User: What surface does this nanobody cover on its target, a putative quinol monooxygenase from Cyanophyceae?

Target: MTVPTMHVVARIVAQAGCEEALRSALLALVEQTRQEPGCIRYDLFQNPADSTEFVTMEEWQDEAAIATHLAGEAVQSALAKCAPLLAKSPEIISYVKISA

Starting nanobody: QVQLQESGGGLVQPGGSLRLSCAASGLTSILDVTGWFRQAPGKEREFVAMISRLLGTTDYADSVKGRFTISRDNGKNTVYLQMDSLKPEDTAVYYCAAATRFSFDSPPEDFYDSWGQGTQVTVSS

This is the structural model for those sequences.
């Protein structure tokens, strides 16, 4: 019996005027993240009504994959580059899939 | 639903130590964050310390750094605040708070979704 995959949503909000810079940094992170072992899905979205708001929708093989990702160099490098662009720290939430 | 229960408060002389415990139920996200806040009479509630479950990341208010240590016992789903070298200005009601979401740094008070009822710590000679 397999361990259920983990679903994660991250909300990232740019300071006003920093939207395009943040978008570029996040797209680069998406490409690196999709190559990580245990990354099943990693998609980036932007709110059409609020261009400062971005969301990732993610699926990971297990808790270890999420921990490796969040502690990993790609995320840490992205945080260092994006910190002056953010209105607030990213918020990262796990969810349980309840549909088939 | 998340429920938090603080314990370990009390009366202590300056220079003394206390350990606060925050027992959680219903806190099941591996991404959760637990923090301690305090409120002295007539003052706004202020951040004290936080710890994340997944990475074990901790942070402290400057006023308590080096004197307070936050830790977690995942087997008991309990977070502790070890308070050493206590000063009269540490007198406050201490609140445990939790969120079922992760942050890399010390998030603001409104980040936390669940709060305990508080435990009194009094430091006086």
């Amino acid at each position: 019996m397999t361990v259920p995959t983990m679903h994660v949503v991250a909300r990232i909000v740019a300071q006003a005027g920093c939207e395009e810079a943040l978008r570029s940094a996040l797209l680069a992170l998406v490409e690196q993240t999709r190559q990580e072992p245990g990354c099943i899905r990693y998609d980036l979205f932007q709110n059409p009504a609020d261009s400062t708001e971005f969301v990732t929708m993610e699926e990971w093989q297990d808790e270890a994959a999420i921990a490796t990702h969040l502690a990993g160099e790609a995320v840490q490098s992205a945080l260092a580059k994006c910190a002056p662009l953010l209105a607030k720290s990213p918020e990262i939430i796990s969810y349980v899939k309840i549909s088939a | 639903q998340v429920q938090l229960q603080e314990s370990g408060g009390g009366l202590v002389q300056p220079g003394g130590s206390l350990r606060l415990s925050c027992a959680a139920s219903g806190l099941t996200s591996i991404l959760d964050v637990t923090g301690w806040f305090r409120q002295a009479p007539g003052k706004e509630r202020e951040f004290v310390a936080m710890i994340s479950r997944l990475l074990g990341t901790t942070d402290y208010a400057d006023s308590v750094k080096g004197r307070f240590t936050i830790s977690r016992d995942n087997g008991k789903n309990t977070v502790y605040l070890q308070m050493d070298s206590l000063k009269p200005e540490d007198t406050a009601v201490y609140y445990c708070a939790a969120a079922t979401r992760f942050s890399f740094d010390s998030p603001p008070e409104d980040f936390y979704d669940s709060w305990g009822q508080g435990t009194q710590v009094t430091v006086s000679s």

Reply: It covers a largely hydrophobic patch where the target's helical residues, including L70, V75 and L79, lie beside the strand from E91 to S94. Numbering is sequential along each chain, with no antibody scheme. All structures and binding effects here are computed, and none is measured.

User: The first design is S29E+L54Y+F102Y. Binder S29 hydrogen-bonds to target S94, L54 touches A67 and L70, and F102 touches L70 and I92. What happens?

Reply: Predicted affinity is lower, so the starting nanobody remains the working design. No reliable pose emerges, and the three mutations cannot be judged separately.

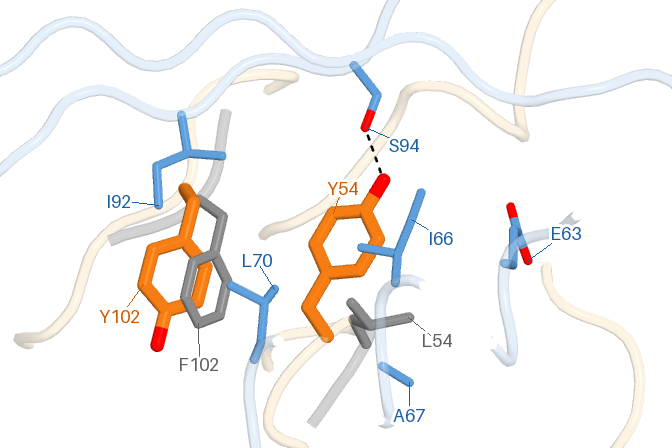
L54Y and F102Y near target A67, L70 and I92, with old side chains gray, new ones orange and target residues blue. Each close-up shows one of several predicted models, with close polar atoms joined by dashes; the description keeps to bonds found in a majority of the models.

User: What about I30P+R101S+F102S? Binder I30 rests against target E63, R101 forms a salt bridge with E91, and F102 sits on L70 and I92.

Reply: This is computed to be strongly unfavorable. The pose is uncertain, but losing both a charge pair and an aromatic ring is plausibly costly.

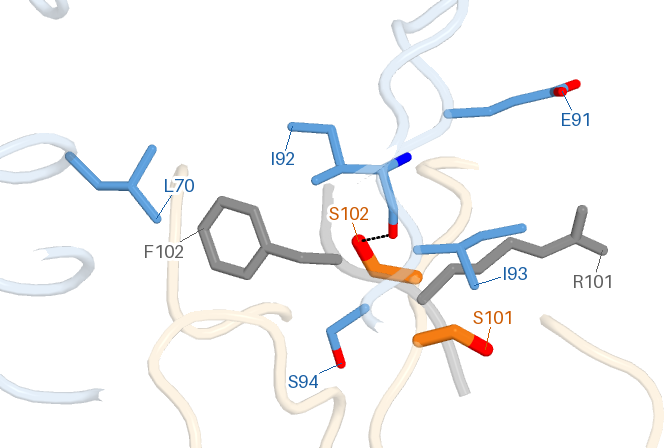
F102S and R101S near target L70, E91 and I92.

User: And I30L alone, at that contact with target E63?

Reply: Predicted affinity is lower, with no dependable pose. Leucine branches farther from the backbone than isoleucine and may fit less well.

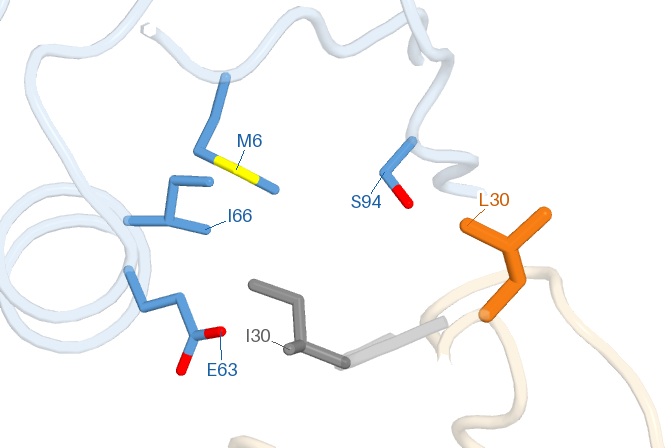
I30L overlaid on the earlier pose, near target M6 and E63.

User: How does R101E fare? The arginine pairs with target E91 and lies against I93.

Reply: The reversal is computed to be unfavorable. The pose is unresolved, though a negative charge facing E91 would be expected to repel it.

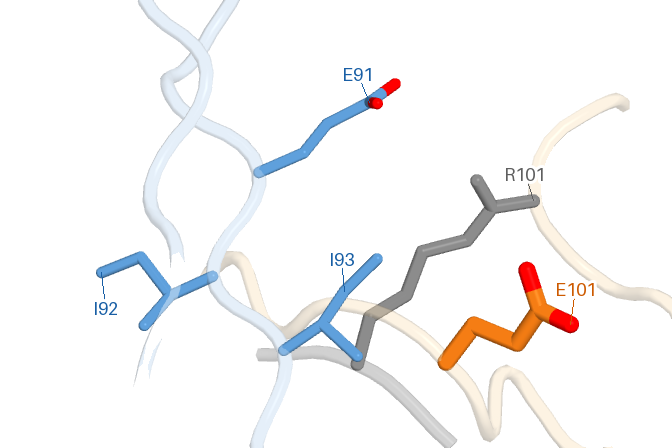
R101E overlaid on the earlier pose, near target E91 and I93.

User: Next is F102I+S103W+F111R. Binder F102 contacts target L70 and I92, S103 grazes S89 and P90, and F111 grazes E91.

Reply: Predicted affinity is much lower. With three changes in CDR3 and no trustworthy pose, the cause stays open.

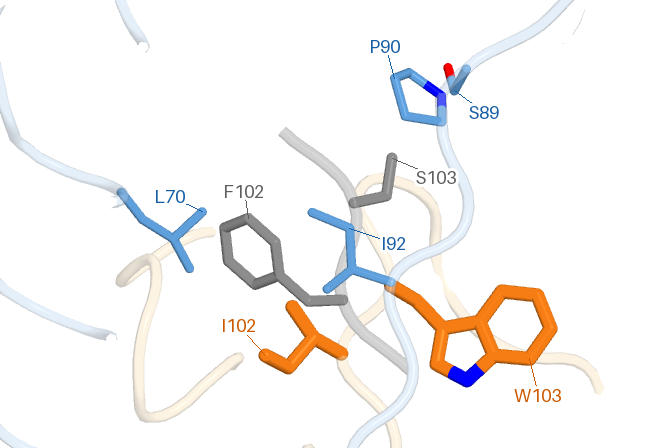
F102I and S103W near target L70, S89, P90 and I92.

User: What does S103T do at that light contact with target S89 and P90?

Reply: It gives higher predicted affinity and becomes the working design. Binder T103 hydrogen-bonds to the backbone of target P90. Threonine keeps the hydroxyl, and its extra methyl may help orient it.

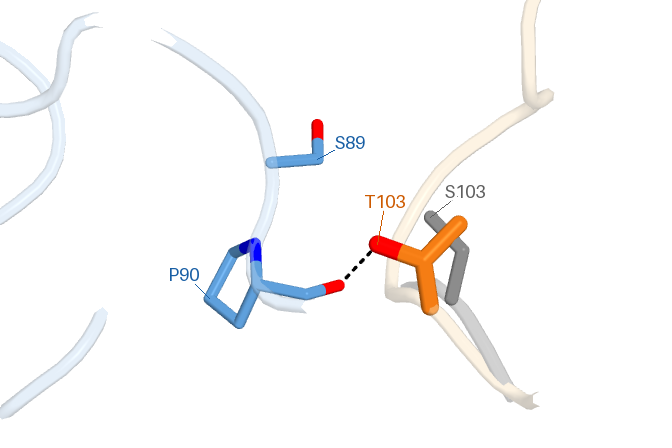
S103T beside target S89 and P90.

User: What about I30A+R101S+F104Y? Binder I30 now touches target M6 and E63, R101 pairs with E91, and F104 nestles among L70, V75, L79 and I92.

Reply: The combination is computed to be unfavorable. Binder S101 and Y104 hydrogen-bond to the backbones of target I92 and L70, respectively. However, the salt bridge, the T103 hydrogen bond and the contacts with M6 and V75 disappear, which probably outweighs those gains.

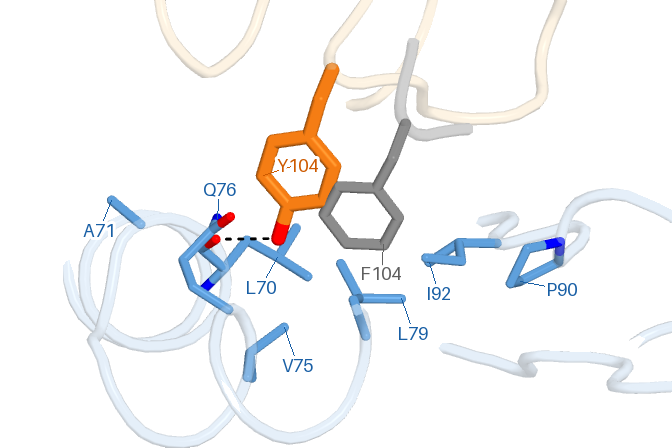
F104Y among target L70, V75, L79 and I92.

User: And F102I alone? The phenylalanine touches target L70 and I92, and its backbone hydrogen-bonds to that of I92.

Reply: Predicted affinity is far lower. Isoleucine keeps both interactions with I92 but misses L70, and binder T103 loses its bond to target P90. The ring's reach from strand to helix seems important.

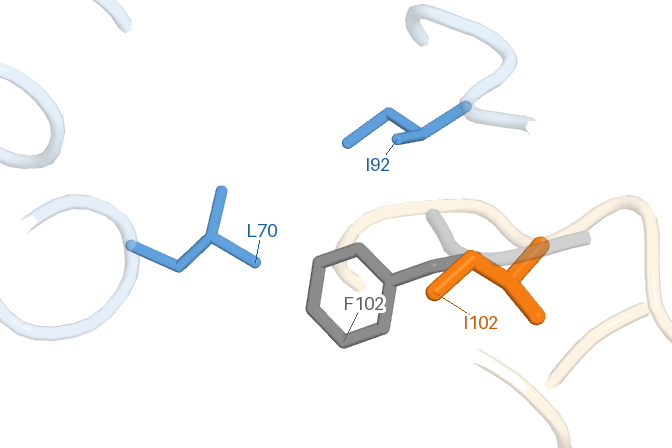
F102I beside target L70 and I92.

User: How about S29T+I30L+F111Y? Binder S29 bonds to target S94, I30 touches M6 and E63, and F111 skims E91.

Reply: Together they are computed to be very unfavorable, and no clear pose forms. I30L lowers predicted affinity alone, so it may contribute.

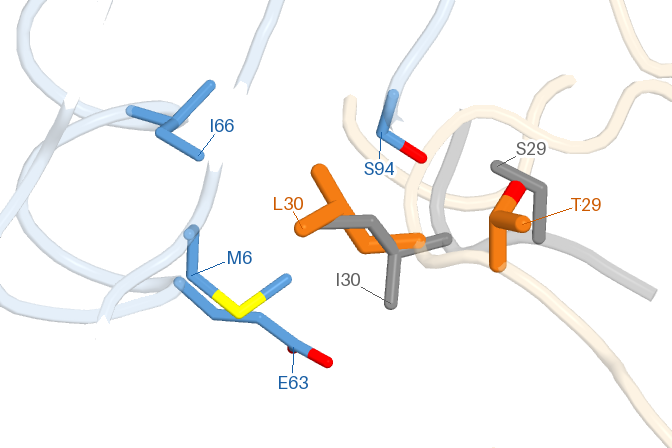
I30L and S29T near target M6, E63 and S94.

User: Then I30L+L55F+F104S? Binder I30 meets target M6 and E63, L55 lies on A67 and L70, and F104 contacts L70, V75, L79 and I92.

Reply: Here predicted affinity is much lower. The pose is uncertain, but serine could hardly fill the hydrophobic space that F104 occupies, and the other mutations may add to the loss.

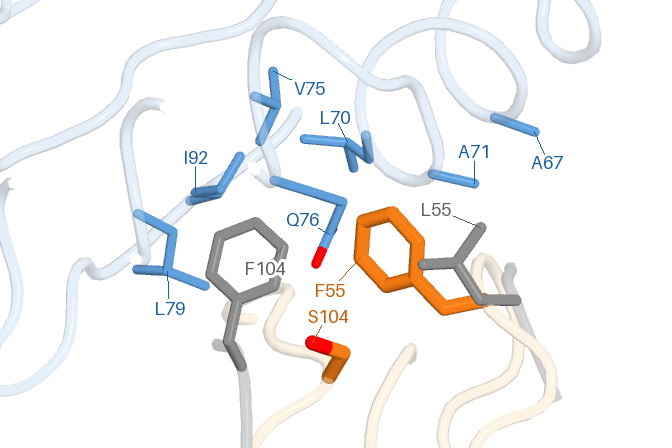
F104S and L55F overlaid on the earlier pose, near target A67, L70, V75 and L79.

User: What if R101W replaces the arginine that contacts target E91 and I93?

Reply: That is computed to be strongly unfavorable. Tryptophan still touches both residues but cannot form the salt bridge, suggesting that bulk is no substitute for charge.

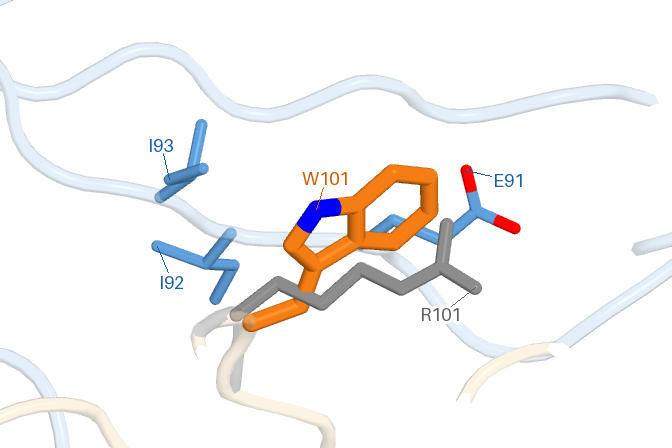
R101W beside target E91 and I93.

User: And R101K, at the same salt bridge?

Reply: Predicted affinity is higher, and R101K joins S103T in the working design. Lysine keeps the bridge while lying against target E91 and I93, and binder L31 gains a contact with target V8. The slimmer cation may let the loops settle better.

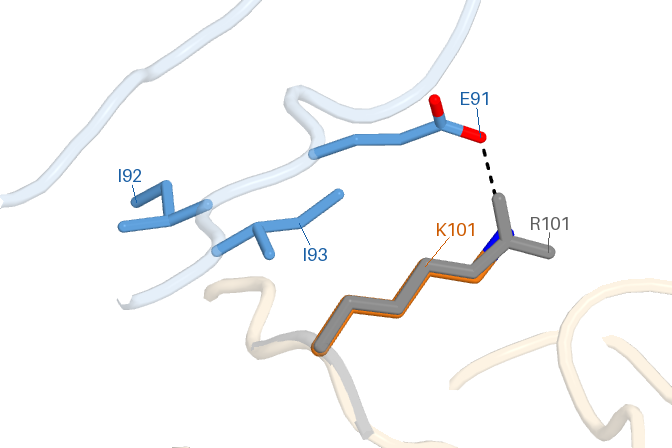
R101K beside target E91 and I93.

User: What about L31I+L54Y+L55R? Binder L31 touches target V8 and I92 through S94, L54 touches I66 and A67, and L55 touches A67.

Reply: The set is computed to be very unfavorable. No reliable pose shows why, although larger, more polar side chains may suit this nonpolar helix face poorly.

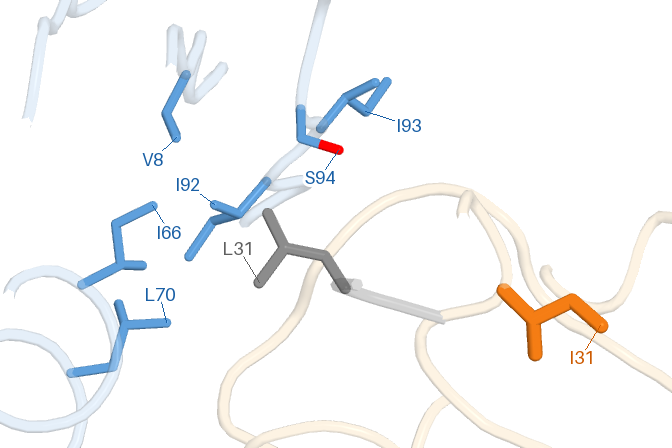
L31I overlaid on the earlier pose, near target V8, I92, I93 and S94.

User: How does S52N+T100D+P107R fare? Binder T100 brushes target I93, while S52 and P107 make no lasting contact.

Reply: It is computed to be favorable, and all three enter the working design. None makes a new contact, so the effect may be indirect, through loop shape. Binder T103 and the F104 backbone now hydrogen-bond to target S89, and L55 reaches A71, while L31 leaves V8 and F104 leaves L70. No single mutation can be credited.

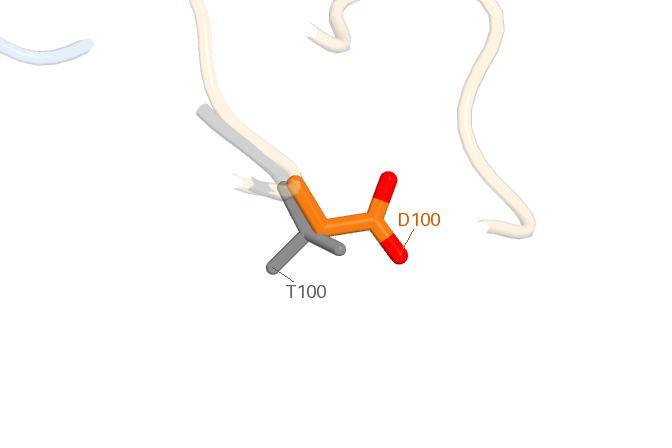
T100D, with no target residue close enough to be drawn.

User: Next is L55G+F102I+F104G. Binder L55 covers target A67 and A71, F102 spans L70 and I92, and F104 touches V75, L79, P90 and I92.

Reply: Predicted affinity is far lower, without a credible pose. The glycines remove two hydrophobic side chains, which probably compounds the loss seen with F102I alone.

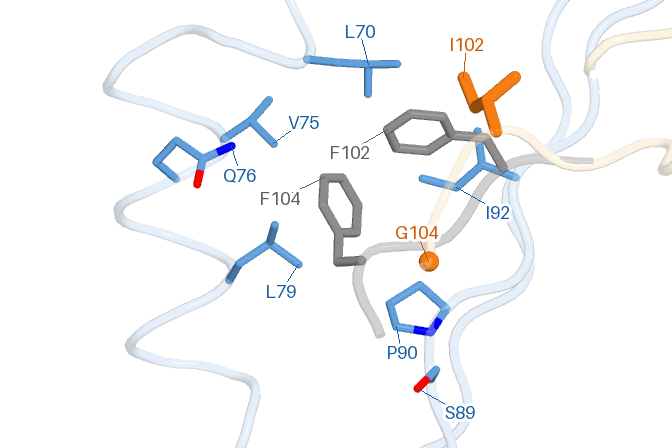
F102I and F104G near target L70, V75, L79 and I92.

User: What does L54F do, where leucine rests on target I66 and A67?

Reply: It gives lower predicted affinity. The ring touches more of the target, adding E63 and L70, but binder L55 loses A71. The extra bulk may displace its neighbor.

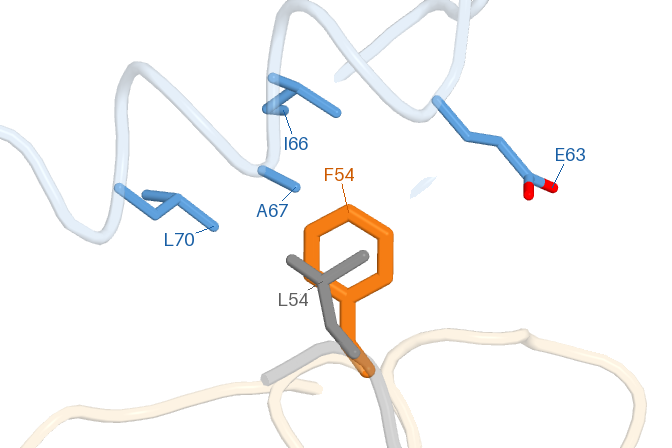
L54F beside target E63, I66, A67 and L70.

User: And L54E, on that same I66 and A67 patch?

Reply: This one is computed to be strongly unfavorable. The nanobody takes a different pose, in which E54 has no stable contact. A carboxylate likely suits neither the nonpolar patch nor nearby target E63.

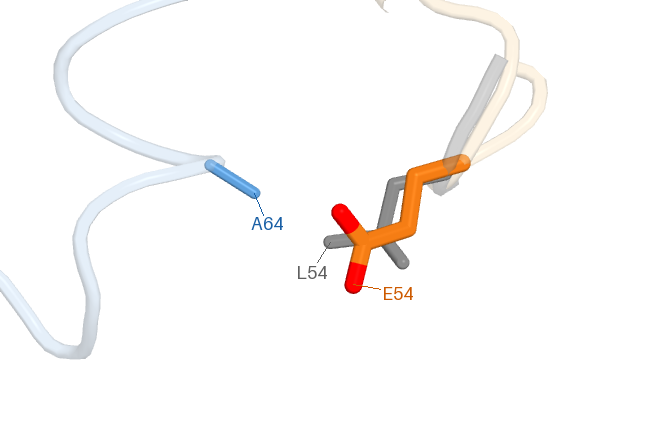
L54E near target A64, with the old binder overlaid on the new pose.

User: How about S29A+L55I+F111D? Binder S29 bonds to target S94, L55 covers A67 and A71, and F111 now lies against E91.

Reply: Predicted affinity is much lower, and the pose is unresolved. Losing the serine hydroxyl and placing an acid near E91 are both plausible causes.

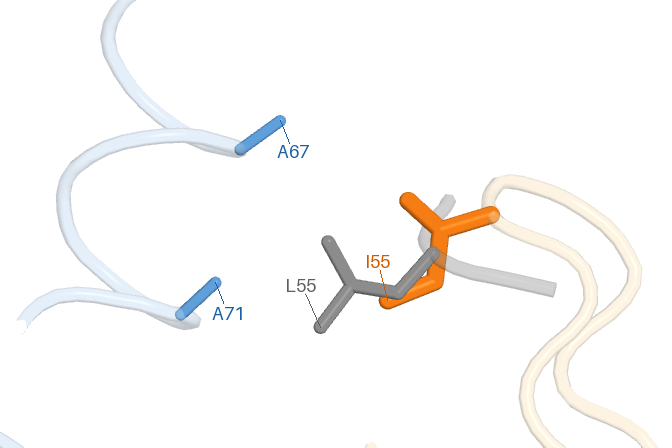
L55I overlaid on the earlier pose, near target A67 and A71.

User: What about I30A alone, where isoleucine touches target M6 and E63?

Reply: Predicted affinity is essentially unchanged, so the working design keeps I30. Alanine retains E63 but loses M6, while binder L54 picks up E63. The M6 contact appears dispensable.

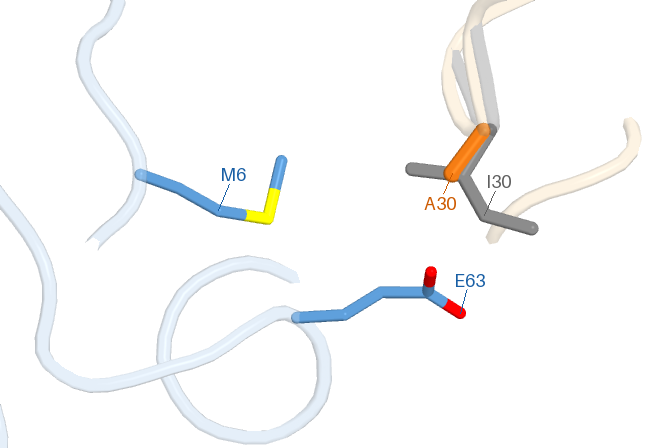
I30A near target M6 and E63.

User: Which design comes out best, and what does this target want from a binder?

Reply: The best carries S52N+T100D+R101K+S103T+P107R, with much higher predicted affinity than the start and a confidently modelled interface.

Final nanobody: QVQLQESGGGLVQPGGSLRLSCAASGLTSILDVTGWFRQAPGKEREFVAMINRLLGTTDYADSVKGRFTISRDNGKNTVYLQMDSLKPEDTAVYYCAAADKFTFDSRPEDFYDSWGQGTQVTVSS

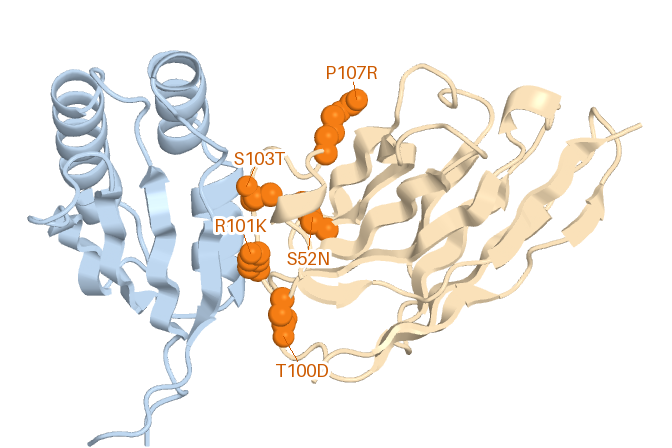
The final complex, with the target pale blue, the binder pale orange and side chains that differ from the start as orange spheres.

The predictions favor a CDR3 that follows the target's strand. Binder position 101 needs a positive charge for target E91, preferably lysine. Phenylalanine at 102 links L70 and I92, and threonine at 103 hydrogen-bonds to S89 and P90. F104 fills the hydrophobic patch at V75 and L79, though it is only ever changed alongside other residues.

On the helix, the predictions favor leucine at binder position 54, against target I66 and A67. Binder L55, S29 and L31 hold A71, S94 and the strand, respectively, but also lack individual tests. Position 30 accepts isoleucine or alanine.

The changes they disfavor are an acid or tryptophan at 101, isoleucine at 102, an acid or phenylalanine at 54, and leucine at 30. Matching charge and shape appears to matter more than touching additional target residues.